Biochemist: The target is a DRBM domain-containing protein from Trametes, with this sequence: MANNGGTVELNNYLQARGLVPMLSWEDKPDGPRHETRWISQCKIGGEVLGTGTGPKLNVARDAAANEALVVLHARDANPETEDGGDAKTAVPEPATSGLRDSPEDRSTFR

The starting nanobody, numbered sequentially, is: QVQLVESGGGLVQAGGSLRLSCAASGFTGDVVVAAWYRQAPGKEREWVAAILISGGVTRYADSVKGRFTISRDNAKNTVYLQMNSLKPEDTAVYYCNVKEEVRPGYYDNYWGQGTQVTVSA

This is the structural model for those sequences.
């Protein structure tokens, strides 16, 4: 069953790169016993990339996954680090126009 | 046809503010991440800030934390970079970057043309 929350997108990201085995979670309940609240840490290779909170575990994990995703995407857009930091690895062309030819071009952005 | 149109650059004195805009159009897939990068003359391009479109989560390079704010306006398909307390070392061409998810976990990157920001002492 697809979950459109942050953990679904994080799993997609990691599966495409063979990195799912590096994913781990640290989850702790927080607050009084009669008030359920969770704090979750999303870890990749032992590094905390995101922290989230919520009234349910899945909500806390989705928030943490969203934080991890923004970190991962920022690192991914630096091409000199993709295969060991080769500085000549493709620098995206900052063309005089912003146009790129996409093989799956579609009509609108939403 | 994908277009990213950047605006808002210019000349400003140290301590001043600028707001950059990146208007996006023509995407057929889901835009998932927008980011700002900058490149000063003779230096490598560096990441400045990013925002996850669906959740609004942001991250910043240490050099700009507390001074710059990335945001989005979904109705206008526009991403902003509010730059406050500008310093001469912020002088650079600023580029908008947008990631489009084309298959689960696979992304195409698009870049704007760049807008010059010059901060004078």
């Amino acid at each position: 069953m697809a979950n459109n929350g942050g953990t679904v997108e994080l799993n997609n990201y990691l599966q495409a790169r063979g990195l799912v085995p590096m994913l781990s979670w640290e989850d702790k309940p927080d607050g009084p016993r009669h008030e359920t609240r969770w704090i979750s840490q999303c870890k990749i290779g032992g590094e905390v990339l995101g922290t989230g909170t919520g009234p349910k575990l899945n909500v806390a994990r989705d928030a943490a996954a969203n934080e991890a995703l923004v970190v991962l995407h920022a690192r991914d857009a630096n091409p000199e680090t993709e295969d060991g930091g080769d500085a000549k690895t493709a620098v995206p062309e900052p063309a005089t126009s912003g146009l790129r030819d996409s093989p799956e071009d579609r009509s609108t952005f939403r | 046809q994908v277009q990213l149109v950047e605006s808002g650059g210019g000349l400003v004195q140290a301590g001043g503010s600028l707001r950059l805009s990146c208007a996006a159009s023509g995407f057929t897939g889901d835009v998932v991440v927008a980011a700002w990068y900058r490149q000063a003359p003779g230096k490598e391009r560096e990441w400045v800030a990013a925002i996850l479109i669906s959740g609004g989560v942001t991250r910043y390079a240490d050099s700009v934390k507390g001074r710059f704010t990335i945001s989005r306006d979904n109705a206008k398909n526009t991403v902003y970079l509010q730059m406050n307390s500008l310093k001469p070392e912020d002088t650079a061409v600023y580029y908008c970057n947008v990631k489009e998810e084309v298959r689960p976990g696979y992304y195409d990157n698009y870049w704007g043309q760049g807008t010059q920001v010059t901060v004078s002492a």

All structures and binding changes here are computational predictions, not observations.

Does the variant with K99H and G105R retain, exceed or fall short of the starting design's binding?

Structural biologist: It is predicted to fall far short. In the binder's CDR3, Lys99 hydrogen-bonds to target His73 and forms a salt bridge with target Asp76, while the backbone of Gly105 hydrogen-bonds to target Arg17. The variant has no reliable pose. A shorter, mostly neutral histidine could lose the salt bridge, but either substitution may be responsible.

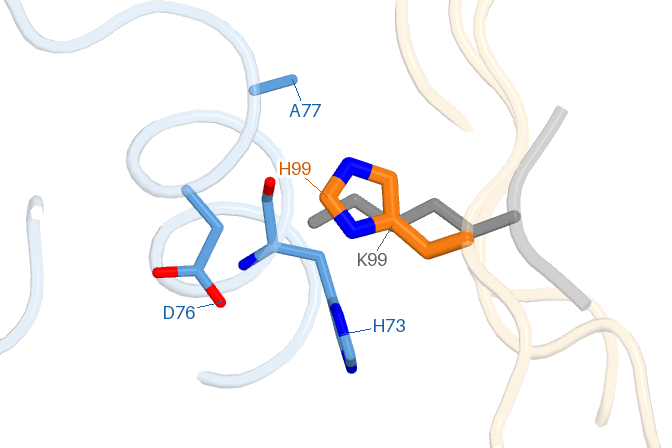
K99H near target His73, Asp76 and Ala77, with the old side chain gray, the new one orange and target residues blue. Here and below, any dashes link polar atoms that lie close in one sampled model; a bond that most other predictions lack is treated as absent in the text.

Biochemist: Could Y110I cost the binder some of its grip?

Structural biologist: No, the predicted grip tightens, making this the best design so far. Neither tyrosine nor isoleucine at this CDR3 position makes lasting contact with the target. The pose shifts, but the contacts don't explain the gain.

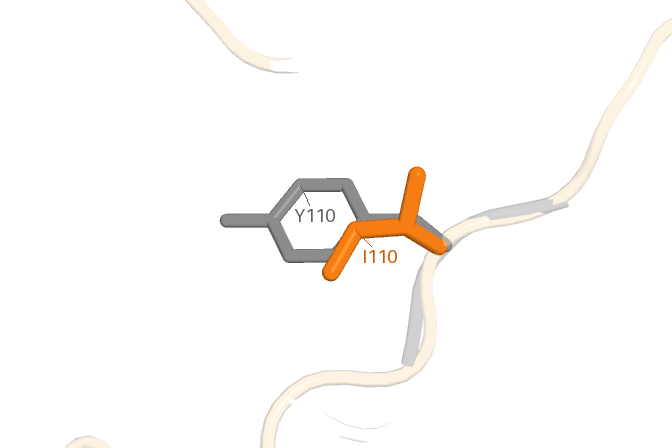
Y110I, with the old binder laid onto the new pose and no target residue close enough to draw.

Biochemist: Is Y107D likely to strengthen binding?

Structural biologist: No, it is predicted to weaken it greatly. Tyr107 in CDR3 lies against target Tyr13 and His73 and hydrogen-bonds to target Glu9. With aspartate, no convincing pose emerges, plausibly because the ring's packing is gone and a negative charge would face that glutamate.

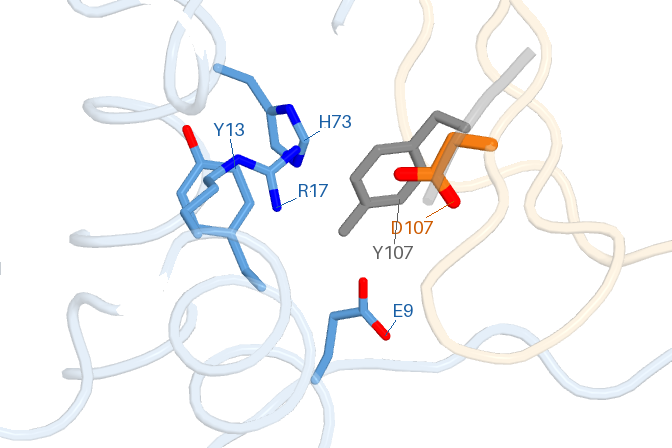
Y107D laid onto the earlier pose, with target Glu9, Tyr13, Arg17 and His73.

Biochemist: What would you expect E101P to do to binding, if anything?

Structural biologist: I would expect it to weaken binding. Glu101 in CDR3 sits near the like charge of target Glu9, so replacing it looks attractive. But proline makes no stable contact, and the pose moves. Its constrained backbone may suit the loop poorly.

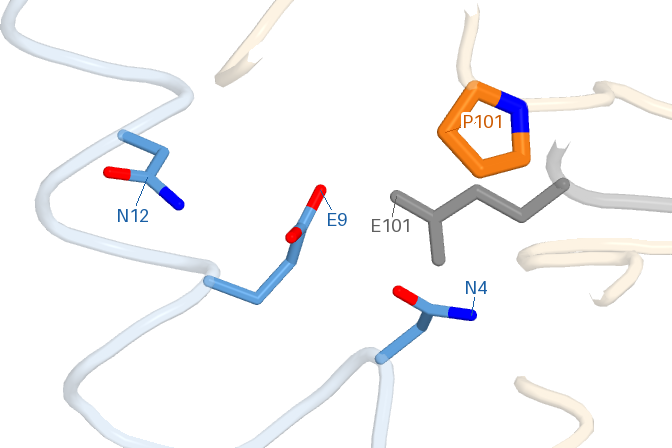
E101P near target Asn4, Glu9 and Asn12.

Biochemist: If V57T and K99R were made, would binding suffer?

Structural biologist: No, predicted binding improves, and both join Y110I in the best design so far. In CDR2, Thr57 keeps valine's contacts with target Asn66 and Glu67 but loses target Val70. Lys99 at this stage only hydrogen-bonds to target His73. Arg99 keeps that bond, packs against target His73 and Asp76, and forms a salt bridge with the aspartate, despite the nearby positive charge of target Arg17.

As the pose adjusts, binder Tyr37, Arg45 and Asn109 gain hydrogen bonds to target Ala74, Asn78 and Ala77, respectively, while binder Leu52 leaves target Leu69. Arginine's reach may help, but neither substitution can be credited alone.

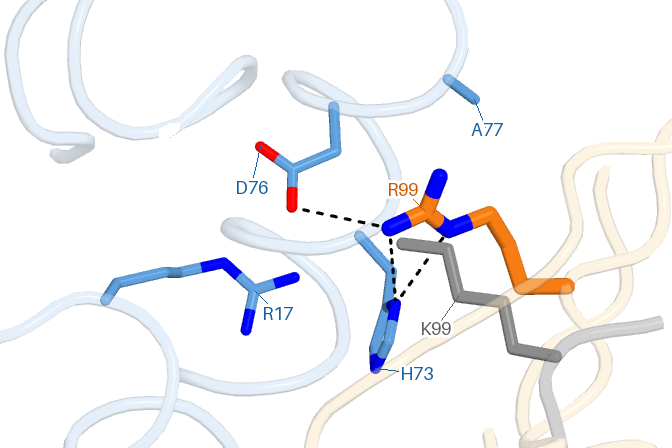
K99R among target Arg17, His73, Asp76 and Ala77.

Biochemist: Does Y106I retain, exceed or fall short of the binding of the best design so far?

Structural biologist: It roughly retains it in the model and is not carried forward. Tyr106 in CDR3 rests on target Ala16 and hydrogen-bonds to its backbone, whereas isoleucine only grazes it in a shifted pose. That hydrogen bond seems dispensable.

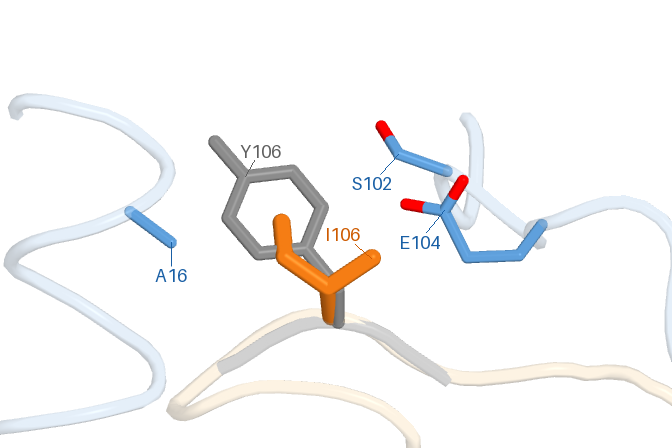
Y106I, with the old binder laid onto the new pose, near target Ala16, Ser102 and Glu104.

Biochemist: Could A50L cost the binder some grip?

Structural biologist: Yes, the modelled grip loosens sharply. Ala50 in CDR2 just brushes target Val70. Leucine contacts target Val70, His73 and Ala74, but in a different pose. Its bulk probably doesn't fit the earlier arrangement, so extra local packing comes at the whole interface's expense.

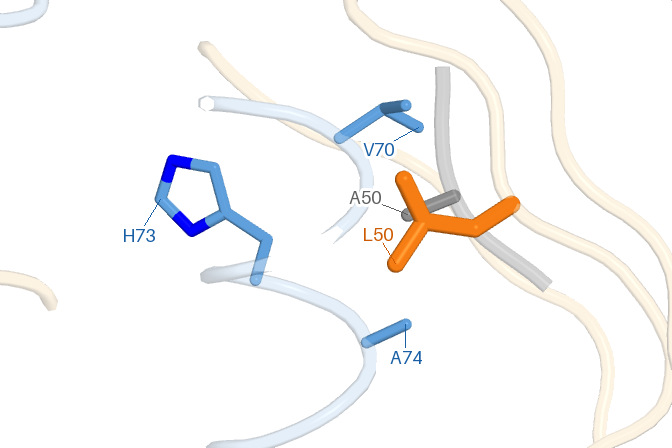
A50L against target Val70, His73 and Ala74.

Biochemist: Is V32N likely to strengthen binding?

Structural biologist: No, predicted binding is much weaker. Val32 in CDR1 sits against target His73, while asparagine meets target Pro21 instead. The binder shifts, and its Tyr107 loses target Tyr13. A polar amide seems a poor replacement for nonpolar packing here.

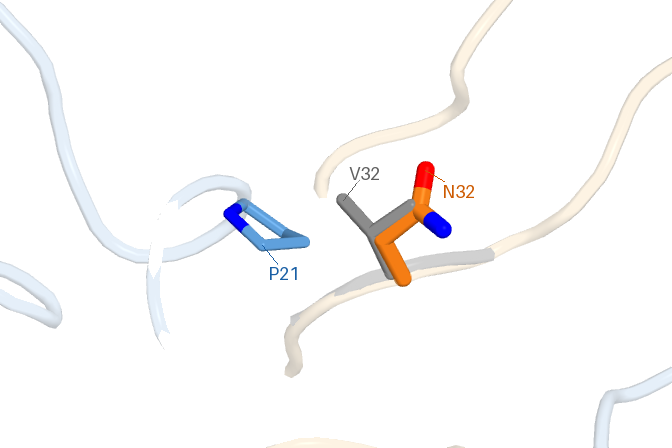
V32N, with the old binder laid onto the new pose, near target Pro21.

Biochemist: What would you expect from L52G with P104Y?

Structural biologist: Much weaker binding, by the predictions. In CDR2, Leu52 contacts target Asn66, whereas glycine only skims target Val70. In CDR3, Tyr104 keeps proline's packing against target Asn12 and adds hydrogen bonds to it and target Gln15. The pose moves, and losing leucine's bulk or proline's rigidity may outweigh those bonds.

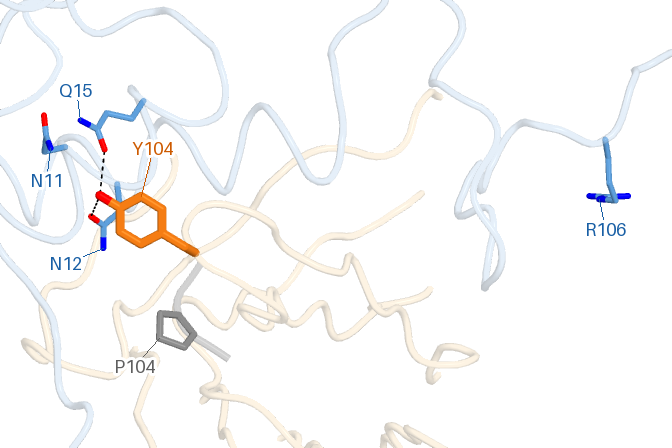
P104Y near target Asn11, Asn12, Gln15 and Arg106.

Biochemist: If V32L were made, would binding suffer?

Structural biologist: No, computed binding improves, giving a new best design so far. With a shift in pose, Leu32 keeps valine's contact with target His73 and also reaches target Asn4 and Glu9. A longer nonpolar side chain apparently bridges these parts of the target, as neither valine nor asparagine does.

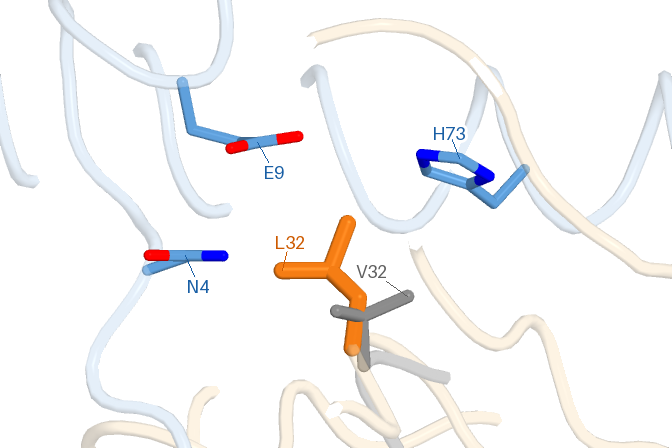
V32L with target Asn4, Glu9 and His73.

Biochemist: Does Y106V with Y107H retain, exceed or fall short of that design's binding?

Structural biologist: It falls far short in the predictions. Binder Tyr106 rests on target Ala16, and Tyr107 engages target Glu9, Tyr13 and His73. The variant cannot be placed with confidence. The earlier tolerance of Y106I points toward position 107, though this pair doesn't isolate it.

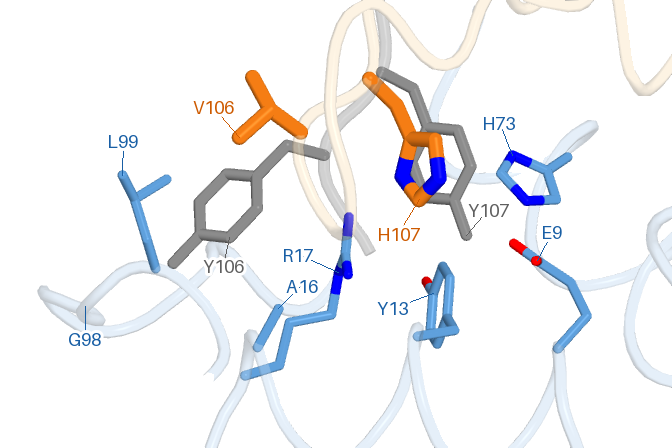
Y107H and Y106V laid onto the earlier pose, with target Glu9, Tyr13, Ala16, Arg17 and His73.

Biochemist: Could V33M with Y107T cost some grip?

Structural biologist: Yes, the predicted grip loosens greatly. Val33 in CDR1 and Tyr107 both press on target His73, and the variant has no dependable pose. Methionine might crowd that spot, or threonine might be too small to replace the ring.

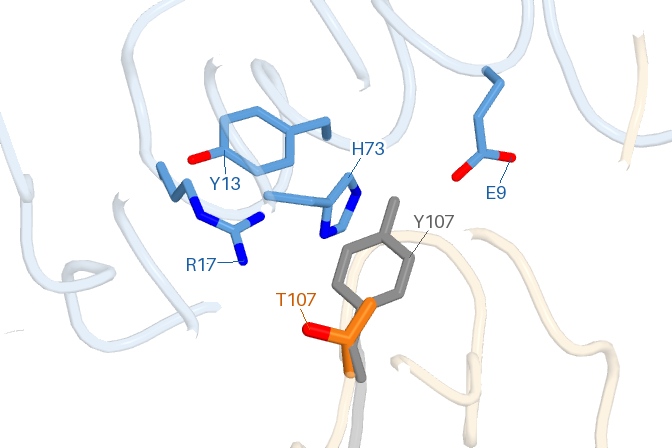
Y107T laid onto the earlier pose, with target Glu9, Tyr13, Arg17 and His73.

Biochemist: Is R59S likely to strengthen binding?

Structural biologist: No, a large loss is predicted. Arg59 in CDR2 forms a salt bridge with target Glu67, packs against it and target Val70, and hydrogen-bonds to the backbone of target Leu49. Serine keeps only the Val70 contact. In the shifted pose, binder Tyr106 gains a hydrogen bond, but binder Arg45 loses its bonds to target Asn78. Both charge and length probably matter.

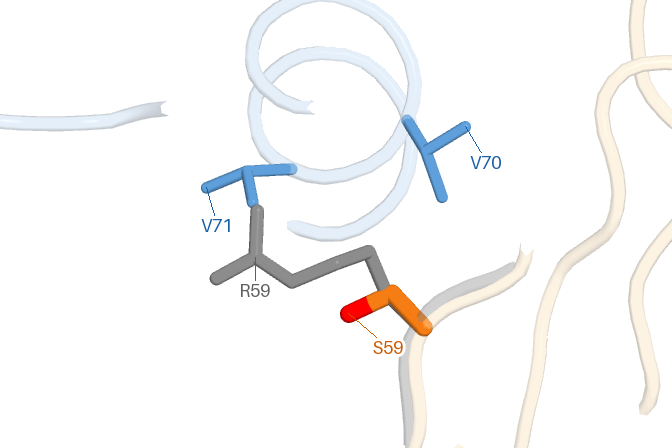
R59S, with the old binder laid onto the new pose, near target Val70 and Val71.

Biochemist: What would you expect R99S to do?

Structural biologist: I would expect far weaker binding. Arg99 spans target His73, Asp76 and Ala77, while serine holds no persistent contact. The pose moves, and binder Tyr37, Arg45 and Arg59 lose contacts too, suggesting that Arg99 helps seat the wider interface.

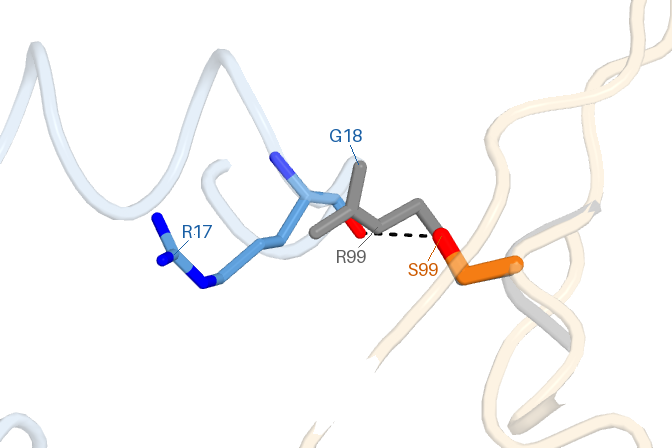
R99S, with the old binder laid onto the new pose, near target Arg17 and Gly18.

Biochemist: If I53L and R99A were made, would binding suffer?

Structural biologist: Yes, predicted binding suffers badly, with no trustworthy pose. Ile53 in CDR2 has no regular target contact, whereas alanine at 99 removes the group that pairs with target Asp76. Given R99S, that is the likelier cause, though I53L may contribute.

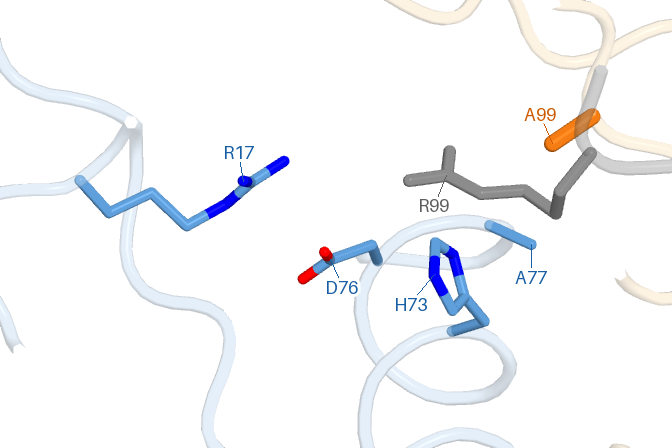
R99A laid onto the earlier pose, with target Arg17, His73, Asp76 and Ala77.

Biochemist: Does Y107H alone retain, exceed or fall short of the binding of the best design so far?

Structural biologist: It is computed to fall far short. Even with binder Tyr106 intact, no clear pose emerges, so an aromatic ring alone seems insufficient. Histidine probably cannot both cover target Tyr13 and His73 and reach target Glu9 as tyrosine does.

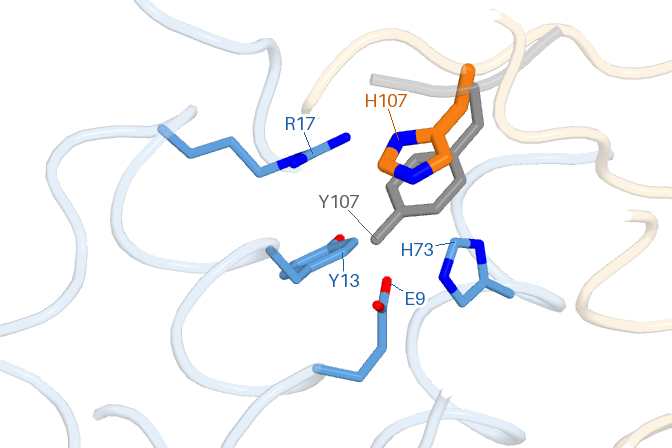
Y107H laid onto the earlier pose, with target Glu9, Tyr13, Arg17 and His73.

Biochemist: Could R99M cost the binder some grip?

Structural biologist: Yes, the modelled grip loosens severely, and the pose becomes uncertain. Methionine is long, but cannot reproduce arginine's salt bridge to target Asp76 or donate a hydrogen bond to target His73. Length without that polar chemistry appears inadequate.

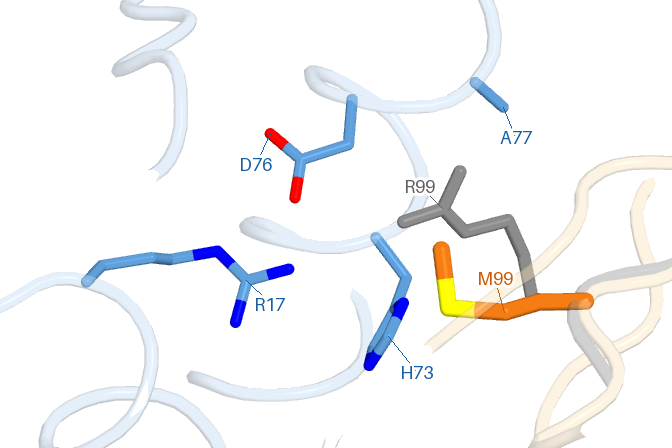
R99M laid onto the earlier pose, with target Arg17, His73, Asp76 and Ala77.

Biochemist: Is T57I with P104R likely to strengthen binding?

Structural biologist: No, it is predicted to weaken it greatly. Ile57 keeps threonine's contact with target Asn66 but loses target Glu67, while Arg104, like proline, meets target Asn12. As the pose shifts, binder Arg59 loses its hydrogen bond to target Leu49, and binder Tyr106 gains one to target Ala16. These modest changes don't readily explain so large a drop.

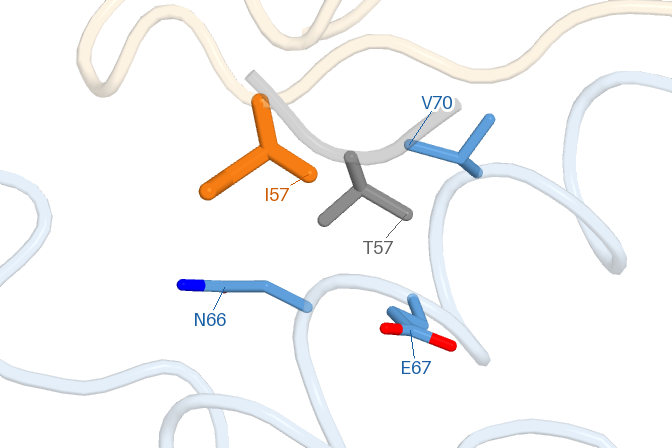
T57I near target Asn66, Glu67 and Val70.

Biochemist: What would you expect R103K to do, if anything?

Structural biologist: Probably nothing: predicted binding is about the same, and it is not kept. Neither residue at this CDR3 position steadily engages the target. A shift brings binder Ser54 against target Asn4, without evident benefit.

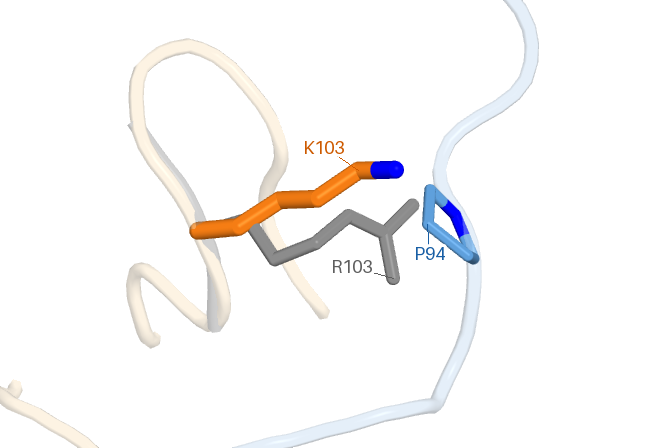
R103K, with the old binder laid onto the new pose, near target Pro94.

Biochemist: Which design is best overall?

Structural biologist: The one carrying V32L, V57T, K99R and Y110I, which has a confidently modelled interface and far better predicted binding than the start: QVQLVESGGGLVQAGGSLRLSCAASGFTGDVLVAAWYRQAPGKEREWVAAILISGGTTRYADSVKGRFTISRDNAKNTVYLQMNSLKPEDTAVYYCNVREEVRPGYYDNIWGQGTQVTVSA

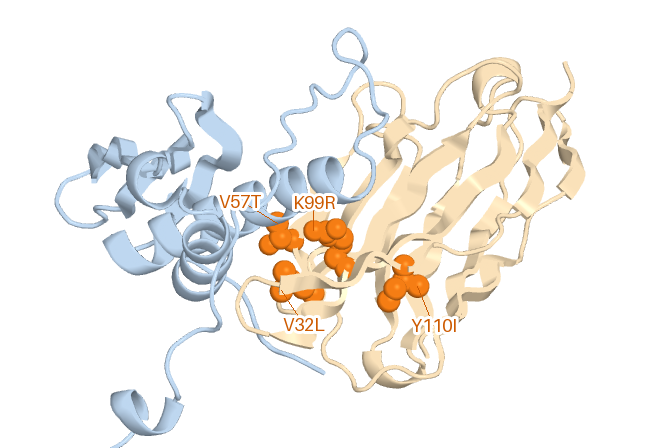
The final complex, with the target pale blue, the binder pale orange and side chains that differ from the start as orange spheres.

Biochemist: What does this target want from a binder?

Structural biologist: The predictions favor surrounding target His73 with binder Leu32, Val33, Arg99 and Tyr107. Position 32 does best with a nonpolar side chain of leucine's reach, and 107 with tyrosine, which combines packing with a hydrogen bond to target Glu9. Long, positive side chains are favored at 99 and 59, where arginines pair with target Asp76 and Glu67. Binder Leu52 and Thr57 cover target Asn66, while framework Tyr37, Arg45, Trp47 and Trp111 line the target from Ala74 to Asn78. Isoleucine is preferred to tyrosine at binder position 110, for reasons the contacts don't reveal.

On the binder, the predictions tolerate lysine at 103 and isoleucine at 106. They argue against uncharged replacements at 59 or 99, smaller residues at 107, asparagine at 32, proline at 101 and leucine's bulk at 50.